# Side-chain swaps in an antibody Fv against a bacterial recombinase

Target recombinase: MKGKSPSAAQKRFHDALCQNVGCVACRNDWIGNFNVLIHHIDGRTKPEAHWLVLPLCAGHHQDGTGAPGLIAVHPYKARFEARYGKQRDLLVWAIEILQTQGQVVPDAALSAAGMLEAA

Starting Fv, numbered sequentially along each chain: VH: QVQLQQSGPRLVRPSQTLSLTCAISGDSITNEFYIWSWIRQSPSRGLEWLGRTMYLDQWSNDYAVSVKSRITVNPDTSRNQFTLQLNSVTPEDTALYYCARFDVRARPGRPPKDYWGQGTLVTVSS VL: QSALTQPASVSGSPGQSITISCTGTSSDLRLTDFLSWYQQHPDKAPKVLLYEVSKRASGVSSRFSGSKSGNTASLTISGLQAEDQADYHCSSLDSSFHLVFGGGTKLTVL

Folding the sequences together gives this model.
């Protein structure tokens, strides 16, 4: 089943992630890489699919498409998560980066990431 | 208990190579969650990061621009240690040298636990 | 091409609050997830106090707090104690994602 295209607000959120965070997996390793794609954490068909995303470089997104020695989430999801953390936690980290930079993060993104129910 | 134990000469002649060793106990240098770094400190320049090595299926290195042409950081898996080699030293390389382990964010929400070596004061002088 | 600028020294009396500044370019302090503060006593290695701007490392007193506004990060120490006398270093990653340190601030407790 093919999912819907992202809304204008979702596209702006994706652009902010790509421009201001870069590849979260590279960033985990203290490497700046802003040549990235949007990876959907749970695929593209769920209602919040376009909020549940990560900016990843090609090599961290898809095996065989980047530099050698990178752990790609496709197909190595378990190894990727063991190395970099759970994908939902990486999304929270990416949003926190945007917020501390003074970027506006839509409430829908915060809600999808589980960040609106502050303790 | 993790410990980083440094060794190496404390006096080096100008133009020669400075070599220091950091031996690790209580942890493995191939642990994929750590970055193994060299940092130096002098009164005039403060703390300066020099470079690091990290293992993830293979070793990767990164170096500070100011020393990139002269530095090598070498892991040694069999001895569970890593070395600093700094070529063509001058008196400006005189400093207190530290090795350090930094955690990568493979475990979000875990506060960093830095482990530093004891420091080695290296004097570059004729 | 970044440098993190700190005052060379600050002083305060026991019980007072003091603030140590760390000023950089926008690119240096854009990497807020790597913005840290270290405490260094004489003849000892630096020890992390704060990470990610304001989060306290394990075992660090709530007297230590951090903030950032624009291109200036701040470490605030409230209720100064004699044991707080030390050097304090800010750090971040530069635009090449290389670790950089401020020049350090000597805190004297009078």
């Amino acid at each position: 089943m093919k999912g819907k295209s992202p809304s204008a607000a979702q596209k702006r959120f994706h652009d902010a992630l790509c421009q201001n965070v870069g590849c979260v997996a590279c960033r985990n390793d203290w490497i700046g890489n802003f040549n990235v794609l949007i990876h959907h954490i749970d695929g593209r068909t769920k209602p919040e699919a376009h909020w549940l995303v990560l900016p990843l470089c090609a090599g961290h997104h898809q095996d065989g498409t980047g530099a050698p020695g990178l752990i790609a989430v496709h197909p190595y999801k378990a190894r990727f998560e063991a190395r970099y953390g759970k994908q939902r936690d990486l999304l929270v980290w990416a949003i926190e980066i945007l917020q501390t930079q003074g970027q506006v993060v839509p409430d829908a993104a915060l809600s999808a990431a589980g960040m609106l129910e502050a303790a | 208990q993790v410990q980083l134990q440094q060794s190496g000469p404390r006096l080096v002649r100008p133009s020669q190579t400075l070599s220091l060793t950091c031996a690790i106990s209580g942890d493995s240098i191939t642990n994929e969650f750590y970055i193994w770094s060299w940092i130096r400190q002098s009164p005039s320049r403060g703390l300066e990061w020099l470079g690091r090595t990290m293992y993830l299926d293979q070793w990767s290195n990164d170096y500070a621009v100011s020393v990139k042409s002269r530095i090598t950081v070498n892991p040694d898996t069999s001895r569970n240690q890593f070395t600093l080699q700094l070529n063509s030293v001058t008196p400006e390389d005189t400093a207190l040298y530290y090795c350090a382990r930094f955690d990568v964010r493979a475990r979000p929400g875990r506060p960093p636990k830095d482990y530093w070596g004891q420091g080695t004061l290296v004097t570059v002088s004729s | 091409q970044s440098a993190l600028t700190q005052p060379a020294s600050v002083s305060g009396s026991p019980g007072q609050s003091i603030t140590i500044s760390c000023t950089g370019t926008s690119s240096d302090l854009r990497l807020t997830d790597f913005l840290s503060w270290y405490q260094q006593h004489p003849d000892k290695a630096p020890k992390v106090l704060l990470y990610e701007v304001s989060k306290r490392a394990s075992g660090v007193s709530s007297r230590f707090s951090g903030s950032k506004s624009g291109n200036t990060a701040s470490l605030t120490i409230s209720g100064l104690q004699a044991e707080d006398q030390a050097d304090y270093h800010c750090s971040s990653l530069d635009s090449s994602f290389h670790l950089v340190f401020g020049g350090g601030t000597k805190l004297t407790v009078l």

All structures and changes in binding described here were predicted by computation, and none was measured.

## VH D103T

With D103T in CDR-H3, the Fv was predicted to bind more tightly than the starting design. VH Asp103 had no stable contact with the target, and threonine only grazed target Trp30. Nearby, VH Arg105 gained packing and a backbone-to-backbone hydrogen bond with target Asn28, although VH Asp57 lost its salt bridge to target Arg79. A neutral, branched residue may have helped by repositioning the loop. This variant became the incumbent.

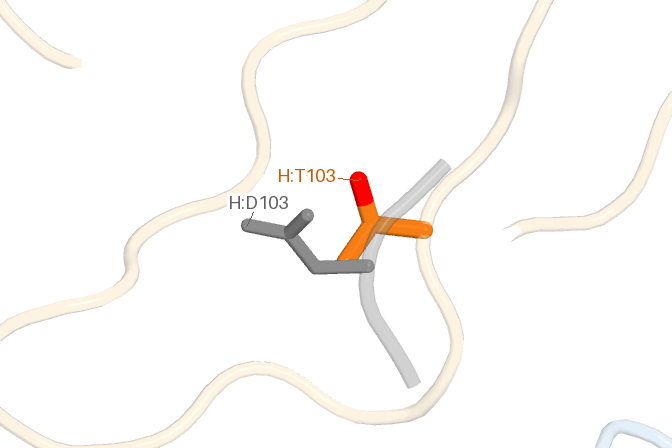
VH D103T, with the old side chain gray and the new orange; target residues, blue in close-ups, are too distant to appear here. Only one of the repeated predictions is pictured each time, with dashes for its possible hydrogen bonds; the discussion ignores those that don't recur across predictions.

## VH R52Y

With R52Y in CDR-H2, predicted affinity fell sharply. VH Arg52 had only brushed target Ile31, and tyrosine made similarly slight contact with target Asp29. Such marginal contacts did not explain so large a loss.

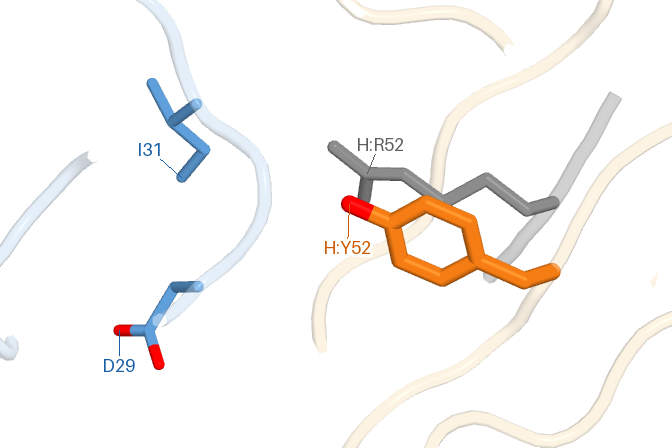
VH R52Y with target Asp29 and Ile31.

## VH R105D

With R105D in CDR-H3, the binder was expected to bind far less tightly than the incumbent. VH Arg105 had lain against target Asn28 and Trp93, while the aspartate variant could not be placed reliably on the target. Aspartate reverses the charge and lacks arginine's reach, and either difference could have mattered.

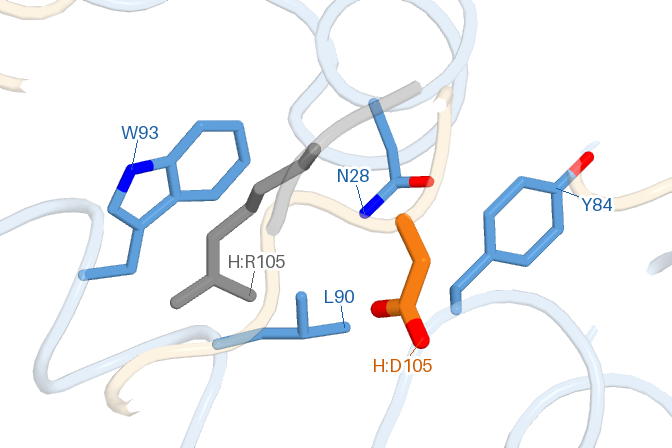
VH R105D with target Asn28, Tyr84, Leu90 and Trp93.

## VH R105W+R107M

The CDR-H3 pair R105W+R107M badly hurt predicted binding. It replaced both the arginine resting on target Asn28 and Trp93 and VH Arg107, which had skimmed target Arg83, Tyr84 and Gly85. No dependable model of the complex emerged. Large hydrophobic side chains apparently could not stand in for the two arginines, but the loss could not be assigned to either swap.

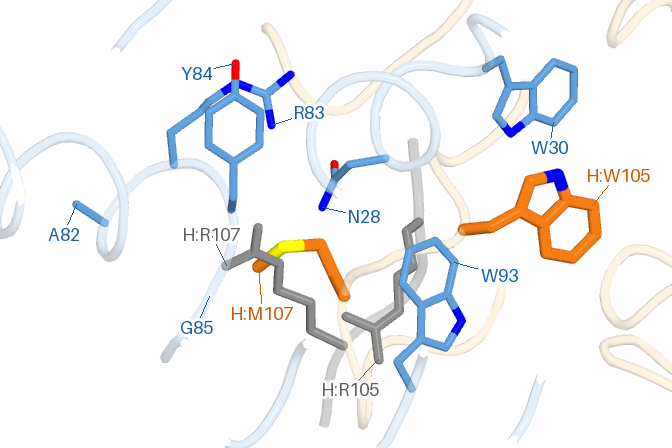
VH R105W+R107M with target Asn28, Trp30, Ala82 to Gly85, and Trp93.

## VH R52E

R52E greatly weakened computed affinity. VH Arg52 had touched target Ile31 only lightly, yet with glutamate the binding arrangement became uncertain. Since both an aromatic and an acidic replacement fared poorly, arginine may have supplied a useful positive charge or supported the binder's own loops.

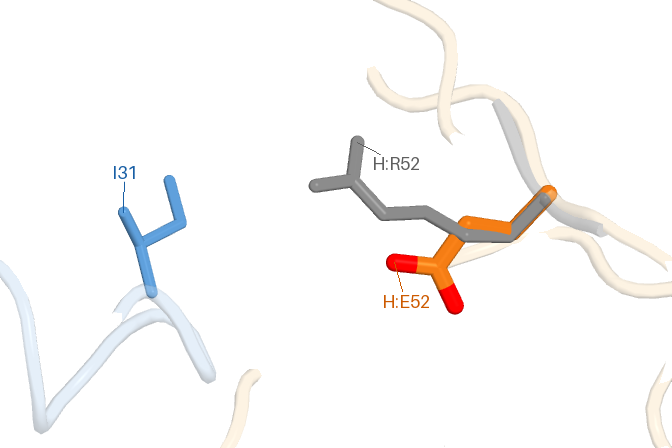
VH R52E, laid onto the earlier design's pose, with target Ile31.

## VL F34L

The CDR-L1 variant F34L was predicted to bind much like the incumbent. VL Phe34 had packed against target Arg27 and Trp30; leucine met target Trp93 instead, and VH Gln58 gained contact with target Pro68. One set of packing contacts seemed to compensate for another. The swap was not kept.

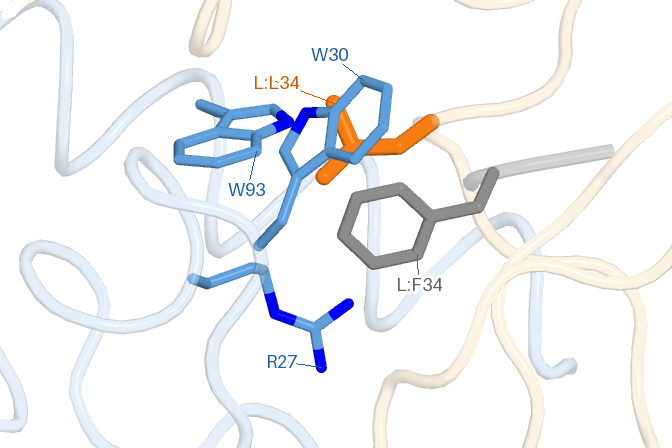
VL F34L with target Arg27, Trp30 and Trp93.

## VH F102Y

With F102Y in CDR-H3, modelled affinity fell. VH Phe102 had rested against target Trp30, whereas tyrosine found no lasting contact and the binder shifted. Among the losses were the backbone hydrogen bonds from VH Glu32 to target Arg83 and from VH Arg105 to target Asn28. New packing elsewhere, including VH Met54 against target Trp30, did not make up the difference. The added hydroxyl was probably hard to accommodate at this nonpolar contact.

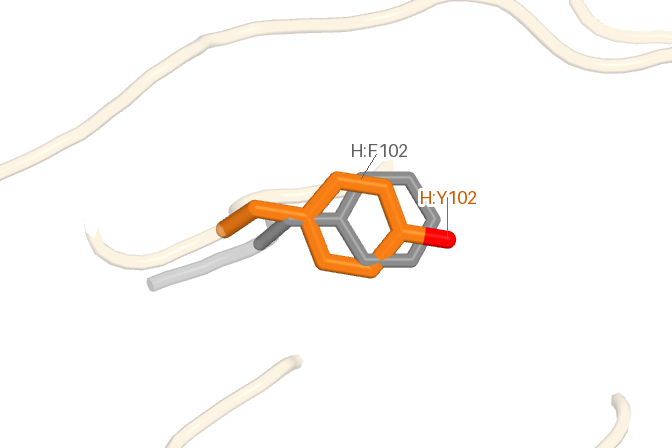
VH F102Y, with the old binder laid onto the new pose and no target residue near enough to draw.

## VL R30G

With R30G in CDR-L1, the binder was expected to bind about as tightly as the incumbent, which was retained. Glycine gave up the packing of VL Arg30 against target Phe34 but preserved the backbone hydrogen bond to target Gln101. The arginine side chain thus appeared to contribute little.

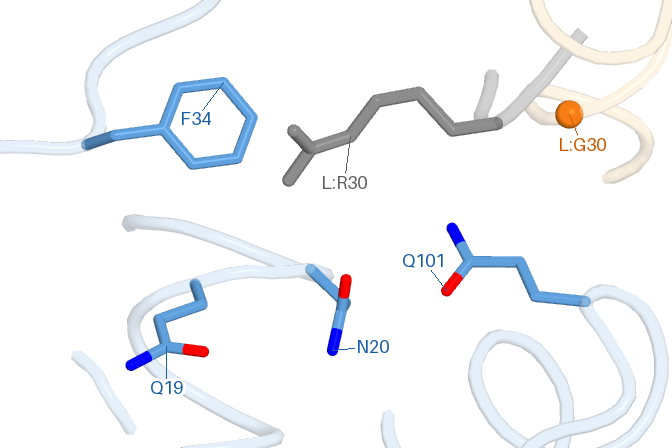
VL R30G with target Gln19, Asn20, Phe34 and Gln101.

## VL D33Y

D33Y, also in CDR-L1, hurt predicted binding. VL Asp33 had formed a salt bridge with target Arg27 and packed against target Ile97. Tyrosine kept the latter contact and reached target Trp93, as did VL Phe34, but the salt bridge was gone. The charge pair was apparently worth more than the added aromatic packing.

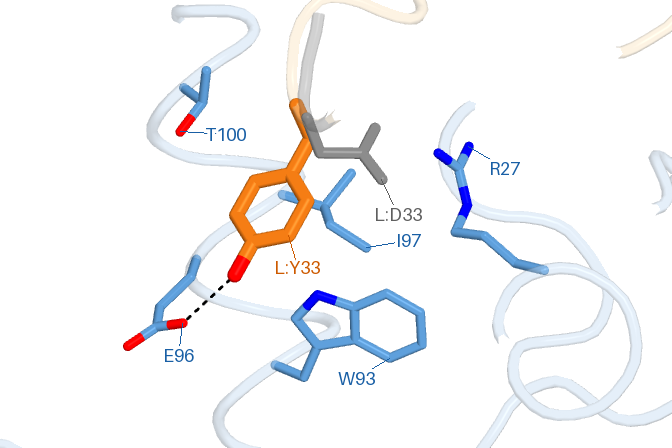
VL D33Y with target Arg27, Trp93, Glu96, Ile97 and Thr100.

## VL F97S

F97S in CDR-L3 left computed affinity essentially unchanged and was not carried forward. VL Phe97 had spread across target Arg27, Trp30, Ile31, Gly32 and Phe34, whereas serine hydrogen-bonded to the backbone of target Gly32. Meanwhile, VH Asp57 regained its salt bridge to target Arg79, VH Leu56 met target Ile71, and VL Arg30 met target Asn20. Together these gains may have offset the loss of the ring.

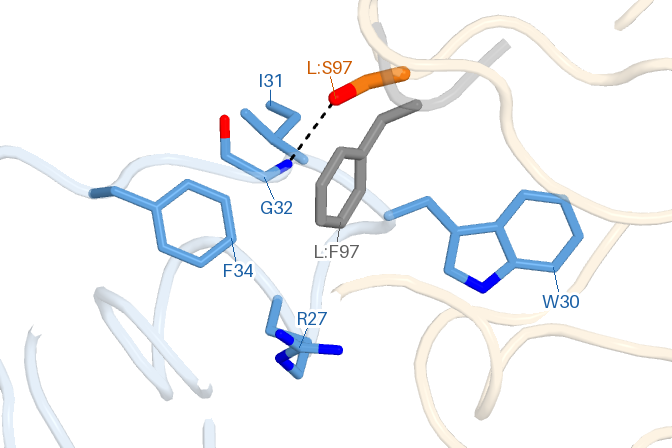
VL F97S with target Arg27, Trp30, Ile31, Gly32 and Phe34.

## VH R105Y

The R105Y variant was predicted to bind far more loosely than the incumbent. Tyrosine merely grazed target Asn28 and Tyr84, losing arginine's packing against target Asn28 and Trp93 along with the backbone hydrogen bond. As with the earlier replacements, the result suggested that this site favored a long, flexible, positively charged side chain.

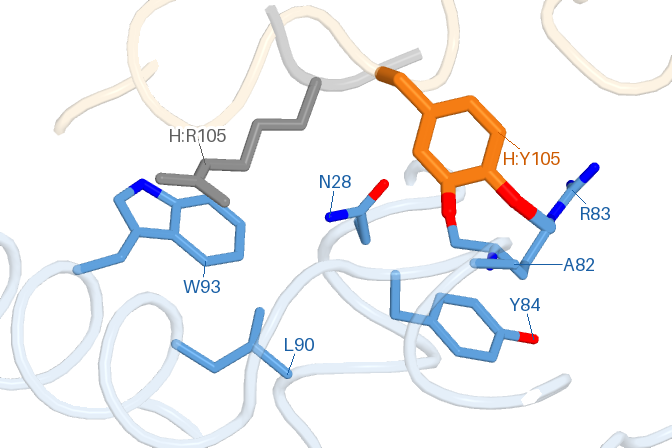
VH R105Y with target Asn28, Ala82, Arg83, Tyr84, Leu90 and Trp93.

## VH P112Y

With P112Y in CDR-H3, predicted affinity rose. VH Pro112 had made no persistent target contact, and tyrosine only just reached target Trp30. Elsewhere, VH Glu32 gained packing and a salt bridge with target Arg83, and VH Leu56 settled against target Asp29, while VH Arg105 lost its backbone hydrogen bond to target Asn28. The benefit was probably indirect, arising from the release of proline's backbone constraint or from added aromatic bulk. This variant became the incumbent.

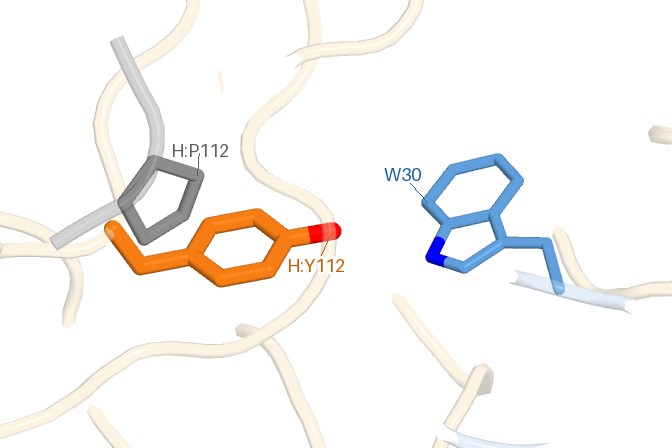
VH P112Y with target Trp30.

## VH Y112F

With Y112F, the binder was expected to bind about as tightly as the new incumbent. Phenylalanine lost the faint contact with target Trp30, suggesting that neither this contact nor the hydroxyl mattered much. VH Tyr112 was retained.

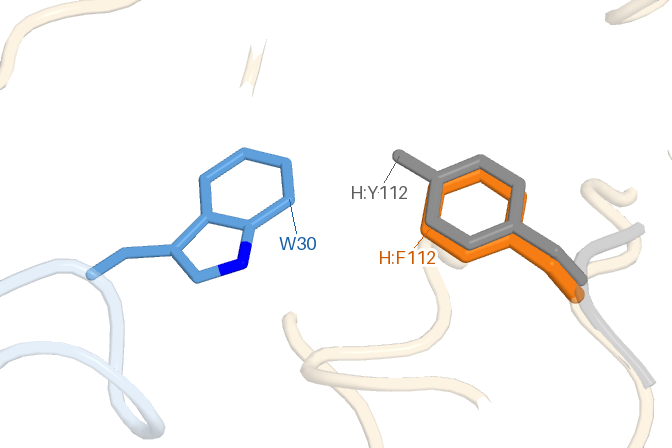
VH Y112F with target Trp30.

## VH L56Y+V104K

L56Y+V104K helped predicted binding. In CDR-H2, VH Leu56 had contacted target Asp29, whereas tyrosine lay against target Leu70 and Arg83. In CDR-H3, lysine kept the backbone hydrogen bond that VH Val104 had made to target Trp30 and added packing and a salt bridge with target Asp29. VH Arg105 lost its packing against target Asn28. Both the broader ring and the complementary charge were plausible contributors, but neither was tested alone. The pair entered the incumbent together.

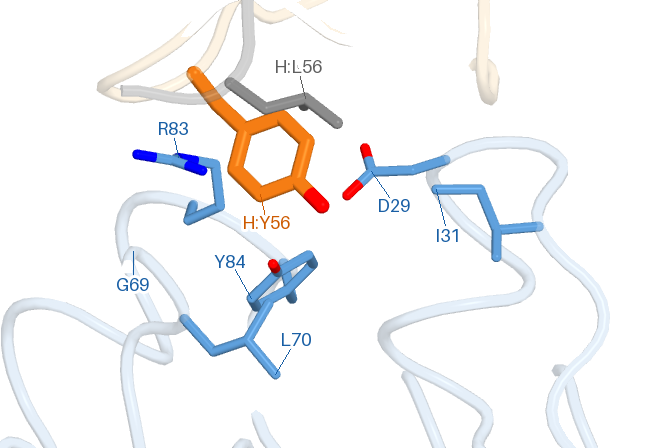
VH L56Y with target Asp29, Ile31, Gly69, Leu70, Arg83 and Tyr84.

## VH Q58L

Q58L in CDR-H2 left modelled affinity about where it was. VH Gln58 had hydrogen-bonded to the backbone of target Pro68, which leucine only brushed. That bond may have offered little advantage over bonding to water. The incumbent stood.

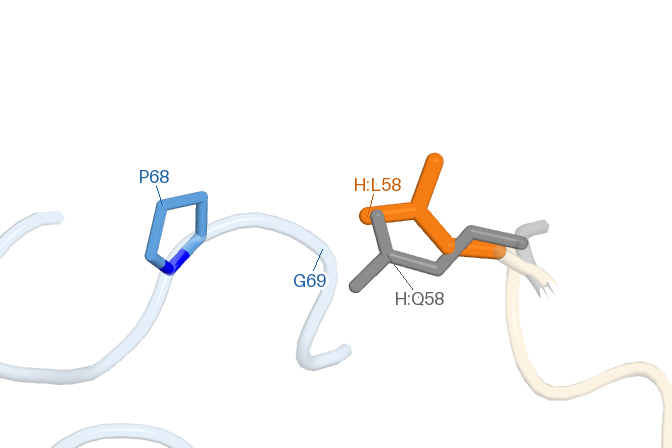
VH Q58L with target Pro68 and Gly69.

## VH L56Y+D103T+V104K+P112Y

The best design of the series combined these four VH swaps with an unchanged VL. It was predicted to bind far more tightly than the starting Fv, and its interface was modelled with confidence.

Final sequence: VH: QVQLQQSGPRLVRPSQTLSLTCAISGDSITNEFYIWSWIRQSPSRGLEWLGRTMYYDQWSNDYAVSVKSRITVNPDTSRNQFTLQLNSVTPEDTALYYCARFTKRARPGRPYKDYWGQGTLVTVSS VL: QSALTQPASVSGSPGQSITISCTGTSSDLRLTDFLSWYQQHPDKAPKVLLYEVSKRASGVSSRFSGSKSGNTASLTISGLQAEDQADYHCSSLDSSFHLVFGGGTKLTVL

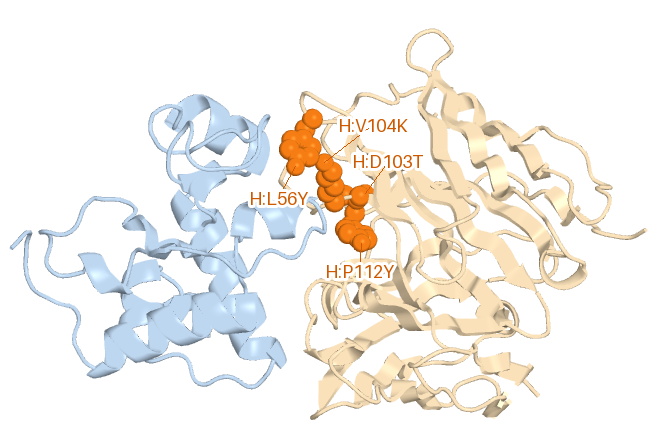
The final complex, with the target pale blue, the binder pale orange and side chains that differ from the start as orange spheres.

The predictions favored a binder that surrounded target Trp30 with nonpolar side chains (VH Ile35 and Phe102, VL Phe34, Leu93 and Phe97) and matched the target's charges. VL Asp33 paired with target Arg27, VH Lys104 with target Asp29, VH Glu32 and Asp57 with target Arg83, and VL Lys55 with target Glu96.

The strongest preferences were for arginine at VH 105, against target Trp93, and at VH 52, despite its slight contact. The predictions also favored threonine over aspartate at VH 103, an aromatic residue over proline at VH 112, and VH Tyr56 together with Lys104. VL 30, 34 and 97 and VH 58 each tolerated the one replacement tried, so even an extensive contact was not necessarily indispensable. The swaps to avoid, on these predictions, were acidic or aromatic replacements of VH Arg52 or Arg105, a hydroxyl on VH Phe102, and the exchange of the VL Asp33 salt bridge for aromatic bulk.